Side-chain substitutions in an antibody Fv modelled against a Paracoccaceae protein

The site on this target, a secretion system C-terminal sorting domain-containing protein from Paracoccaceae, posed a problem of mixed chemistry. Leucines and a phenylalanine lay among lysines, aspartates and threonines, so an antibody had to cover nonpolar surface while accommodating charges of both signs. All structures and effects described here are model predictions, and none has been tested by experiment.

Target sequence: MSTVVSGVAFAGSDDTQITLESYDGTLFLVGQLDDVKNGFYLIDVEGLGVLTVDTTKVICNGSACPSSS

Starting Fv: VH: QVQLQESGPGLVAPSQSLSITCTVSGFSLTDSIINWVRQPPGKGLEWLGMILDERATTYNSALKSRLSISKDNSKSQVFLKMNSLHTDDTARYYCARFENSELLYWGQGTTLTVSS VL: DIVLTQSPASLSASVGETVTITCRASGNVGSSVAWYQQKQGKSPQLLVYSASNLADGVPSRFSGSGSGTQYSLKINSLQPEDFGSYYCQHDFYTPYTFGGGTKLEIK

Folding the sequences together gives this model.
Amino acid sequence: MSTVVSGVAFAGSDDTQITLESYDGTLFLVGQLDDVKNGFYLIDVEGLGVLTVDTTKVICNGSACPSSS
Amino acid sequence: QVQLQESGPGLVAPSQSLSITCTVSGFSLTDSIINWVRQPPGKGLEWLGMILDERATTYNSALKSRLSISKDNSKSQVFLKMNSLHTDDTARYYCARFENSELLYWGQGTTLTVSS
Amino acid sequence: DIVLTQSPASLSASVGETVTITCRASGNVGSSVAWYQQKQGKSPQLLVYSASNLADGVPSRFSGSGSGTQYSLKINSLQPEDFGSYYCQHDFYTPYTFGGGTKLEIK
């Protein structure tokens, strides 16, 4: 939960952490969502840096996830 | 019809730089995802990198200090640049397009020989 | 980086036989494994995606399976056009990597 006082507030969420779960349910990536570009999540995973993950291969969980449709 | 065609210098001396061009047709490059893959003679495939746009490029970890991928959407061209060439960089170089998150369309490849 | 170890590196088989090629990943890849066929002198062609889905136009004698770190490509009733090299590739997150390849030769 971020505060409005501590910086630029973004509508919808103060928390950029997400969990990406593979569709087979066996692999989870937890990290901060940096961006979503051309069908890929850019996720900053501690110890691994920014990873590029195909959005079609994962279920995104967390308030920072883009709205699914 | 979807086509990708690689073109490059053919022969380059060690320590020099490489530029290979992938020219595409039959689809719009603007929203397309292009990968580069190479294959040394008689050996397996090695993924080199992928470009989504100018700000979303990712590379093979062992080669990333020497690689640059860029594109010009208006010319339907993707460029692979590699510095500080070694004889180990001798290979056939392919560009390939993602379709439904897989490398469905491949160019014919262009051969680069790095030799004195 | 994920390392994919294919086995065998080469394999001889006769037309009509069934063969299995394996691909072991150094870490979990979430079933995001593709298989490619490369005939001599040609570009690779996609056979299987997401571990078990056949690409359009691929004959049903090909099948993929696996999860976690262990994946397989099976070719039933081998045909003359199936001889060539086969590569697994993981593509869950970058960098993507290919296996070392399996050369399938006619016995």
């Amino acid at each position: 939960m971020s505060t409005v006082v501590s910086g630029v507030a973004f509508a919808g969420s103060d928390d950029t952490q997400i969990t990406l779960e593979s569709y087979d349910g066996t692999l989870f990536l937890v990290g901060q969502l940096d961006d979503v570009k051309n069908g890929f999540y850019l996720i900053d995973v501690e110890g691994l840096g920014v990873l590029t993950v195909d959005t079609t291969k994962v279920i995104c969980n967390g308030s920072a996830c883009p709205s699914s449709s | 019809q979807v086509q990708l065609q690689e073109s490059g210098p053919g022969l380059v001396a060690p320590s020099q730089s490489l530029s290979i061009t992938c020219t595409v047709s039959g689809f719009s490059l603007t929203d397309s995802i292009i990968n580069w893959v190479r294959q040394p003679p008689g050996k397996g495939l090695e993924w080199l990198g992928m470009i989504l746009d100018e700000r979303a490029t990712t590379y093979n970890s062992a080669l990333k200090s020497r690689l640059s991928i860029s594109k010009d959407n208006s010319k339907s061209q993707v460029f692979l640049k590699m510095n500080s060439l070694h004889t180990d960089d001798t290979a056939r170089y392919y560009c390939a397009r993602f379709e439904n998150s897989e490398l469905l369309y491949w160019g014919q490849g262009t051969t680069l020989t790095v030799s004195s | 980086d994920i390392v994919l170890t294919q086995s065998p590196a080469s394999l001889s088989a006769s037309v009509g036989e069934t063969v299995t090629i394996t691909c072991r990943a150094s870490g979990n890849v979430g079933s995001s494994v593709a298989w490619y066929q490369q005939k001599q002198g040609k570009s690779p062609q996609l056979l299987v995606y997401s571990a078990s889905n056949l690409a359009d136009g691929v004959p049903s004698r090909f099948s993929g399976s696996g999860s976690g770190t262990q994946y397989s490509l099976k070719i039933n009733s081998l045909q003359p056009e199936d001889f060539g090299s086969y590569y697994c590739q993981h593509d869950f997150y970058t960098p993507y990597t290919f296996g070392g390849g399996t050369k399938l030769e006619i016995k």

Residues are numbered sequentially along each chain, not by an antibody numbering scheme. Each variant was made from, and compared with, the current lead, initially the starting Fv.

The first variant changed heavy-chain arginine 55 to tryptophan, in CDR-H2, where the arginine lay near the like charge of target Lys37. It was predicted to bind much worse and was dropped. No reliable pose emerged, so the cause was unclear, although a bulky ring may have suited this polar spot poorly.

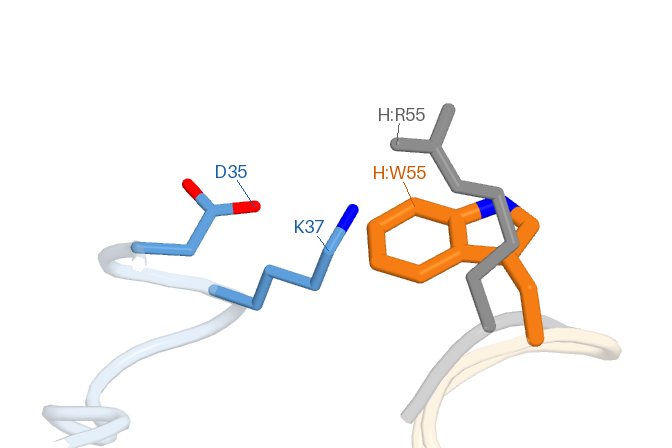
Heavy-chain arginine 55 to tryptophan, laid onto the earlier pose near target Asp35 and Lys37, with the old side chain gray, the new one orange and target residues blue. Dashes in these pictures mark polar contacts in a single prediction; a bond that most other predictions lack is treated as absent in the text.

Heavy-chain aspartate 31 to asparagine was combined with light-chain serine 32 to glutamate, each in its chain's first CDR. The aspartate had made no consistent contact, and the serine only grazed target Lys57. The pair was predicted to improve binding and became the current lead. Asn31 brushed target Asn38, while Glu32 lay against Lys57 and formed a salt bridge with it. Heavy-chain Ser101 also gained a backbone hydrogen bond to that lysine. Charge pairing was a plausible explanation, but neither substitution was tried alone.

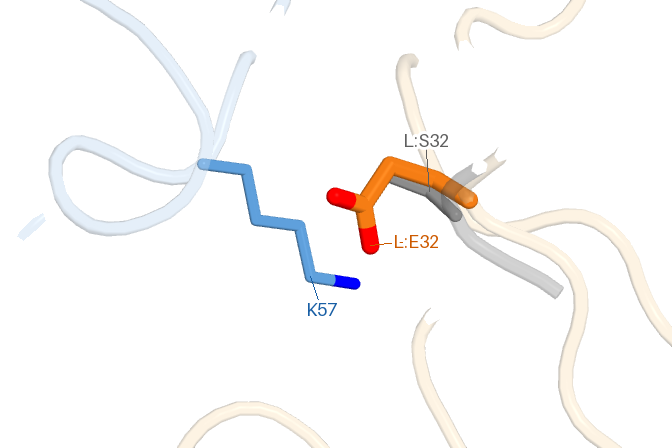
Light-chain serine 32 to glutamate, with target Lys57.

Light-chain glutamate 32 to leucine then replaced that partner of target Lys57. The predicted effect was strongly negative, and glutamate stayed. Leucine still touched the lysine but could not pair with its charge, and light-chain Asp91 lost its backbone hydrogen bond to it. Nonpolar contact alone was evidently insufficient here.

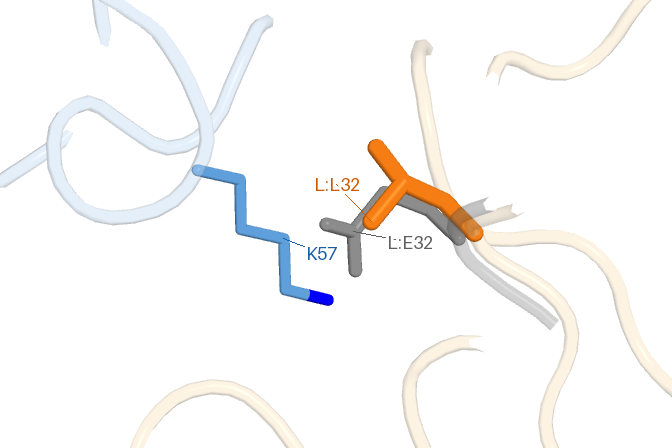
Light-chain glutamate 32 to leucine, with target Lys57.

Light-chain serine 31 to glycine removed a CDR-L1 side chain that touched and hydrogen-bonded to target Asp24. This was predicted to be neutral and was not adopted. Glycine bonded to Asp24 through its backbone, which may have made the hydroxyl dispensable.

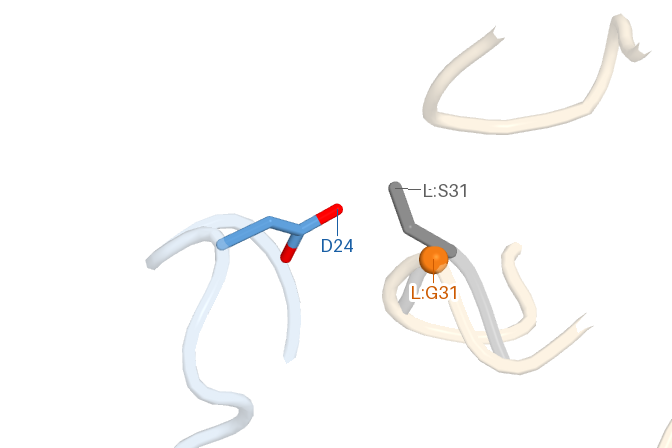
Light-chain serine 31 to glycine, with target Asp24.

Heavy-chain threonine 58 to histidine was paired with light-chain threonine 94 to histidine. The former threonine just reached target Thr52; the latter, in CDR-L3, rested on it and hydrogen-bonded to its backbone, including a backbone-to-backbone bond. The variant was a much poorer predicted binder and was discarded. Both histidines hydrogen-bonded to Thr52, but the backbone pairing vanished. Heavy-chain Met50 moved from target Phe40 to Thr52, and heavy-chain Ile33 and Leu52 lost their links to target Asn38. Despite some new contacts, two rings may have crowded this strand, though their separate effects were unknown.

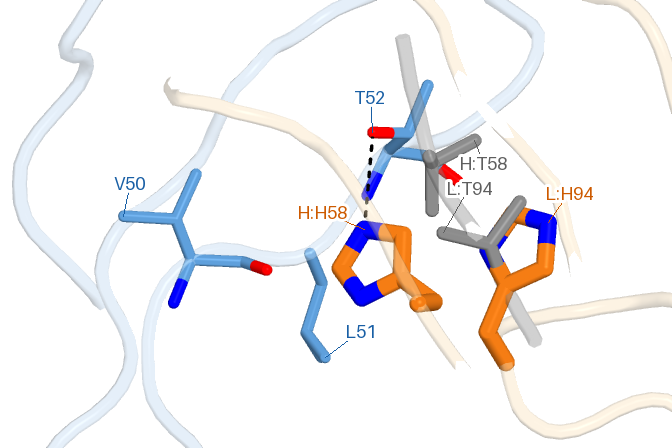
Light-chain threonine 94 to histidine and heavy-chain threonine 58 to histidine, with target Val50, Leu51 and Thr52.

Another variant joined heavy-chain aspartate 53 to serine with light-chain phenylalanine 92 to tryptophan. The aspartate formed a salt bridge with target Lys37, and the CDR-L3 phenylalanine covered target Ser22, Leu27, Leu29 and Val58. Together they were predicted to impair binding severely, and neither was kept. Tryptophan reached the same four residues, whereas serine scarcely met Lys37. The lost salt bridge, the larger ring or both could have been responsible.

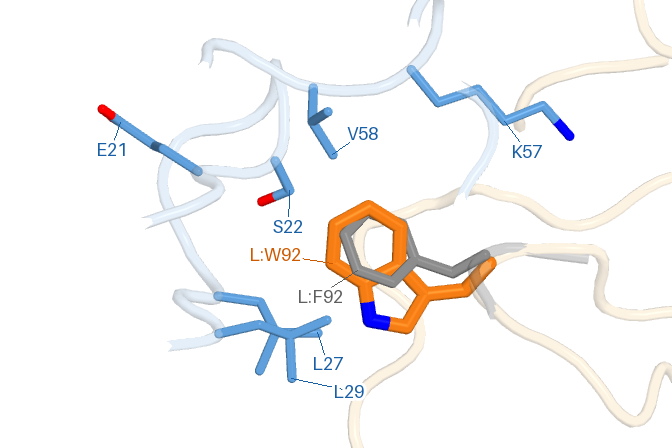
Light-chain phenylalanine 92 to tryptophan, with target Glu21, Ser22, Leu27, Leu29, Lys57 and Val58.

Light-chain tyrosine 93 to phenylalanine took the hydroxyl from a ring lying on target Leu51. Predicted binding was essentially unchanged, and tyrosine remained. Phenylalanine preserved the contact, suggesting that the ring mattered more than its hydroxyl.

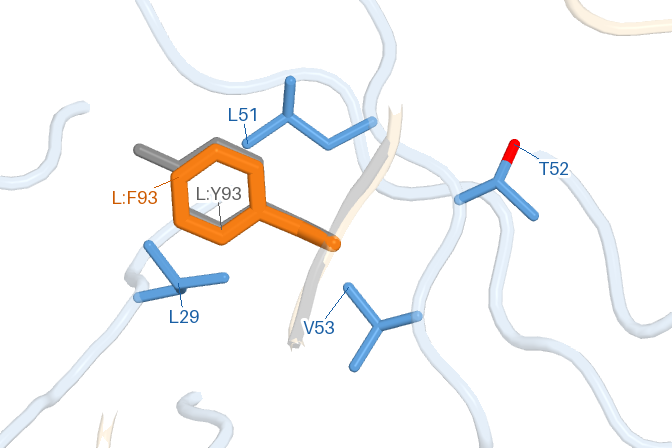
Light-chain tyrosine 93 to phenylalanine, with target Leu29, Leu51, Thr52 and Val53.

Light-chain glycine 30 to asparagine added a side chain where CDR-L1 skimmed target Ser22, Asp24, Thr26 and Leu27. It was predicted to be highly deleterious and was set aside. Asn30 hydrogen-bonded to the backbone of target Lys57, and light-chain Ser50 also bonded to that residue, but the heavy chain lost contacts with target Phe40, Lys37 and Thr56. Such distant losses suggested that the Fv had shifted to make room.

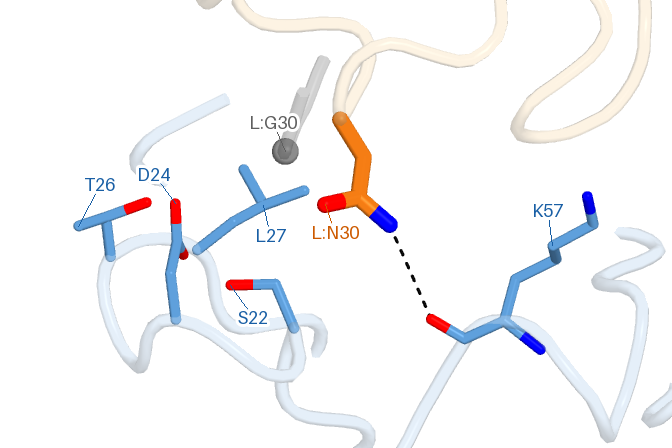
Light-chain glycine 30 to asparagine, with target Ser22, Asp24, Thr26, Leu27 and Lys57.

Light-chain tyrosine 96 to glutamine altered a CDR-L3 residue in marginal contact with target Phe40. The variant was predicted to bind far worse, so tyrosine was retained. The complex could not be modelled reliably, and so slight a contact did not explain the loss. The ring may have supported neighbouring loops.

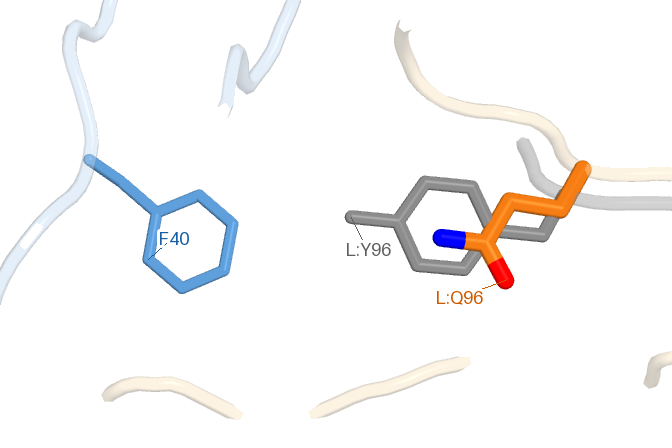
Light-chain tyrosine 96 to glutamine, with target Phe40.

Heavy-chain threonine 58 to isoleucine enlarged the residue at the fringe of target Thr52. The predicted effect was negligible, and the current lead stood. Isoleucine settled against Thr52 while heavy-chain Leu52 lost its contact there, so one contact apparently replaced another.

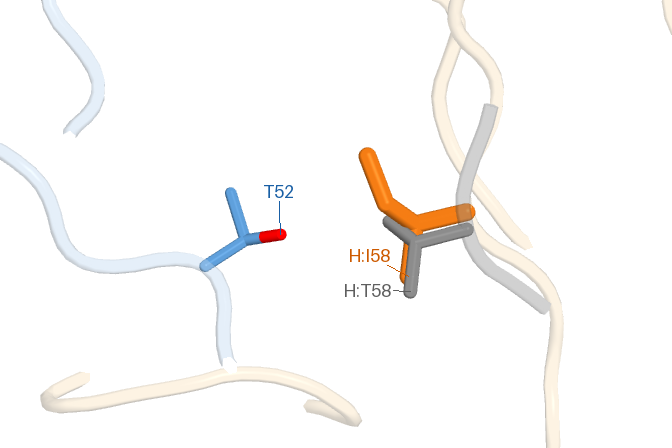
Heavy-chain threonine 58 to isoleucine, with target Thr52.

Heavy-chain isoleucine 33 to threonine changed a CDR-H1 residue resting on target Asn38 and Phe40. It was predicted to bind about equally well and was not carried forward. Threonine kept the Phe40 contact and hydrogen-bonded to Asn38, perhaps compensating for its smaller nonpolar surface.

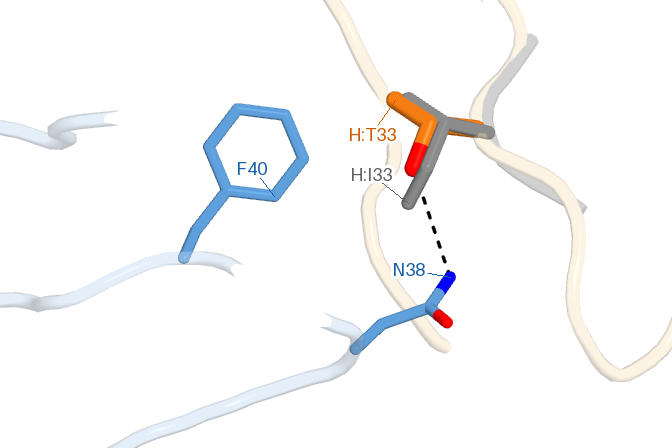
Heavy-chain isoleucine 33 to threonine, with target Asn38 and Phe40.

Light-chain phenylalanine 92 to isoleucine removed the ring spanning target Ser22, Leu27, Leu29 and Val58. This variant was a better predicted binder and became the current lead. Isoleucine retained only the Leu27 contact, but light-chain Tyr93 now reached Leu27 and Leu29, and light-chain Asn28 closed against target Thr26. The smaller residue probably let its neighbours sit more snugly.

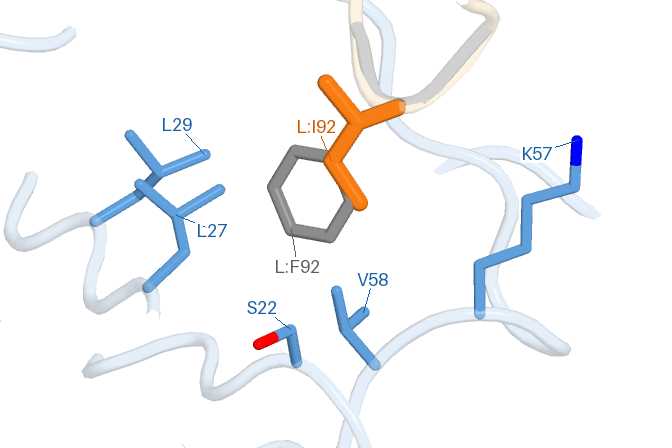
Light-chain phenylalanine 92 to isoleucine, with target Ser22, Leu27, Leu29, Lys57 and Val58.

Heavy-chain phenylalanine 98 to tyrosine added a hydroxyl to the CDR-H3 ring that met target Phe40. The substitution was predicted to be beneficial and joined the current lead. Tyrosine stayed on Phe40 and also touched and hydrogen-bonded to target Asp54. It likely suited this boundary by offering a ring to the aromatic residue and a hydrogen-bond donor to the carboxylate.

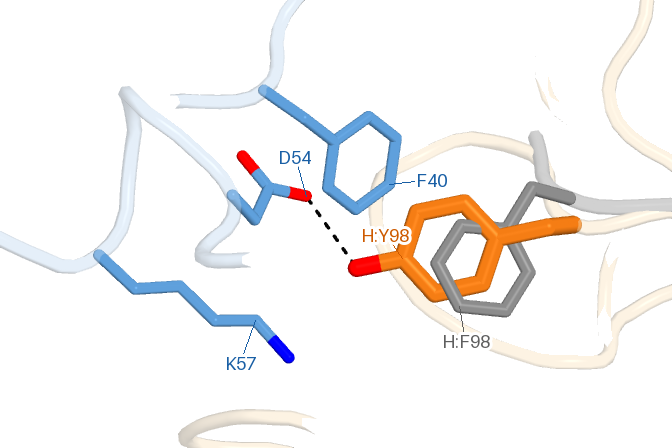
Heavy-chain phenylalanine 98 to tyrosine, with target Phe40, Asp54 and Lys57.

Heavy-chain threonine 58 to valine exchanged a hydroxyl for a methyl group at the edge of target Thr52. It was predicted to be neutral and was not taken up. Contact remained faint, and this peripheral position seemed to accept any of the three beta-branched residues.

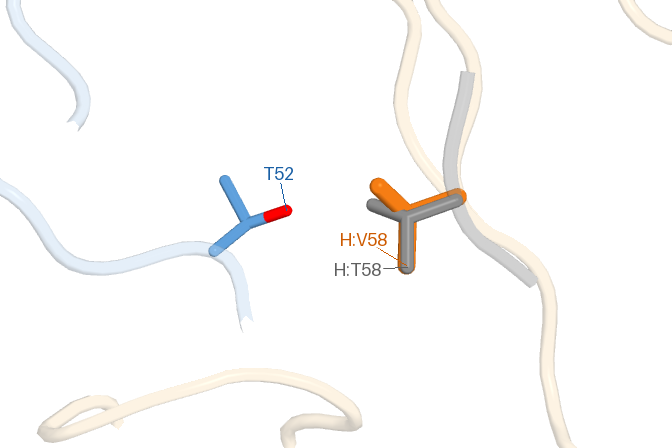
Heavy-chain threonine 58 to valine, with target Thr52.

Light-chain asparagine 28 to lysine replaced a residue that touched target Thr26 and Leu27 and hydrogen-bonded to both the side chain and backbone of Thr26. Predicted binding hardly moved, and asparagine was kept. Lysine preserved the bond to the backbone and the Leu27 contact, which may have been all this position needed.

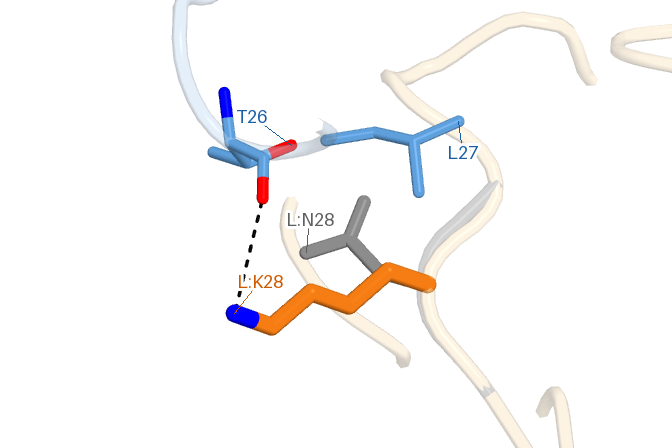
Light-chain asparagine 28 to lysine, with target Thr26 and Leu27.

Light-chain tyrosine 93 to lysine changed the ring that now covered target Leu27, Leu29 and Leu51. This was predicted to impair binding greatly and was rejected. No dependable pose was obtained. Because phenylalanine had been tolerated in an earlier lead, the likely cause was trading a ring for a charge among leucines.

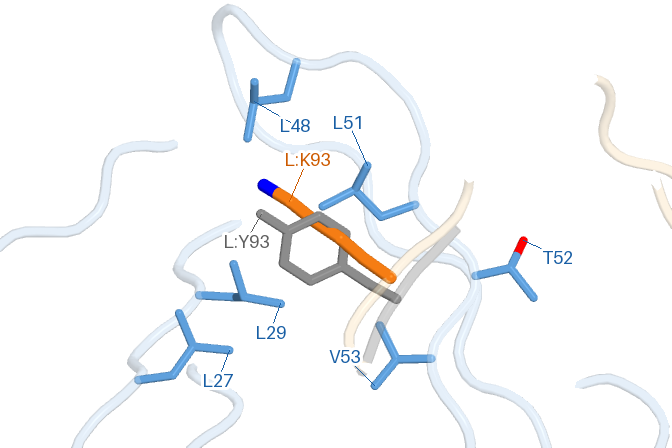
Light-chain tyrosine 93 to lysine, laid onto the earlier pose with target Leu27, Leu29, Leu48, Leu51, Thr52 and Val53.

Light-chain aspartate 91 to asparagine was combined with light-chain tyrosine 93 to arginine. The aspartate held target Lys57 through a salt bridge and a backbone hydrogen bond, while the tyrosine covered the three leucines. The predicted effect was strongly negative, and the current lead was unchanged. The pose was again uncertain. Arginine may have clashed chemically with the leucines, as inferred for lysine, and asparagine could not form the salt bridge, but the two effects were not separated.

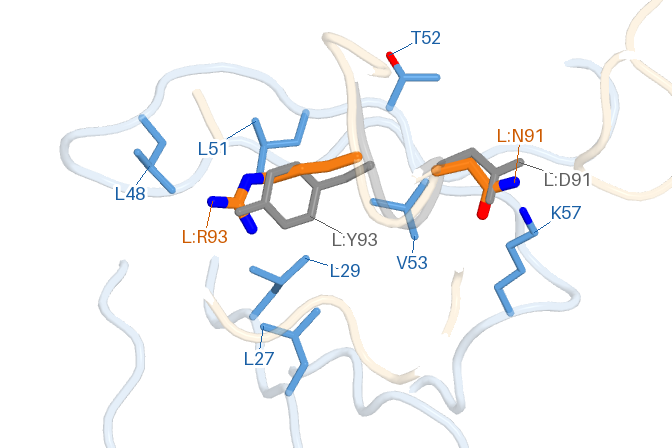
Light-chain tyrosine 93 to arginine and aspartate 91 to asparagine, laid onto the earlier pose with target Leu27, Leu29, Leu48, Leu51, Thr52, Val53 and Lys57.

The best design carried heavy-chain aspartate 31 to asparagine and phenylalanine 98 to tyrosine, with light-chain serine 32 to glutamate and phenylalanine 92 to isoleucine. It was predicted to bind far better than the starting Fv, and its interface was modelled with confidence.

Final Fv: VH: QVQLQESGPGLVAPSQSLSITCTVSGFSLTNSIINWVRQPPGKGLEWLGMILDERATTYNSALKSRLSISKDNSKSQVFLKMNSLHTDDTARYYCARYENSELLYWGQGTTLTVSS VL: DIVLTQSPASLSASVGETVTITCRASGNVGSEVAWYQQKQGKSPQLLVYSASNLADGVPSRFSGSGSGTQYSLKINSLQPEDFGSYYCQHDIYTPYTFGGGTKLEIK

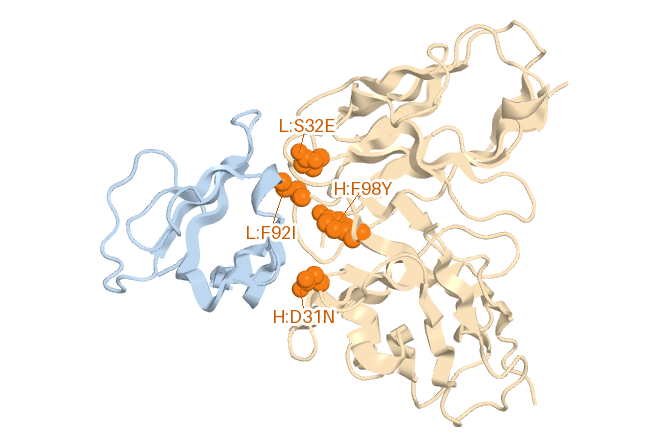
The final complex, with the target pale blue, the Fv pale orange and side chains that differ from the start as orange spheres.

Overall, the predictions favored acidic partners for the target's lysines. Light-chain Glu32 and Asp91 and heavy-chain Glu102 surrounded Lys57, and heavy-chain Asp53 paired with Lys37, although only Glu32 was probed alone. The target's leucine patch favored an aromatic ring at light-chain position 93 beside a smaller aliphatic residue at 92. Target Phe40 and Asp54 were well served by tyrosine at heavy-chain position 98, and target Thr52 paired backbone to backbone with light-chain Thr94. Heavy-chain positions 33 and 58 and light-chain positions 28 and 31 tolerated some variation. The predictions argued against positive charge on the leucine patch, leucine in place of light-chain Glu32, two histidines around target Thr52 and tryptophan at heavy-chain position 55. They also favored keeping light-chain Gly30 and Tyr96, despite how little either touched the target.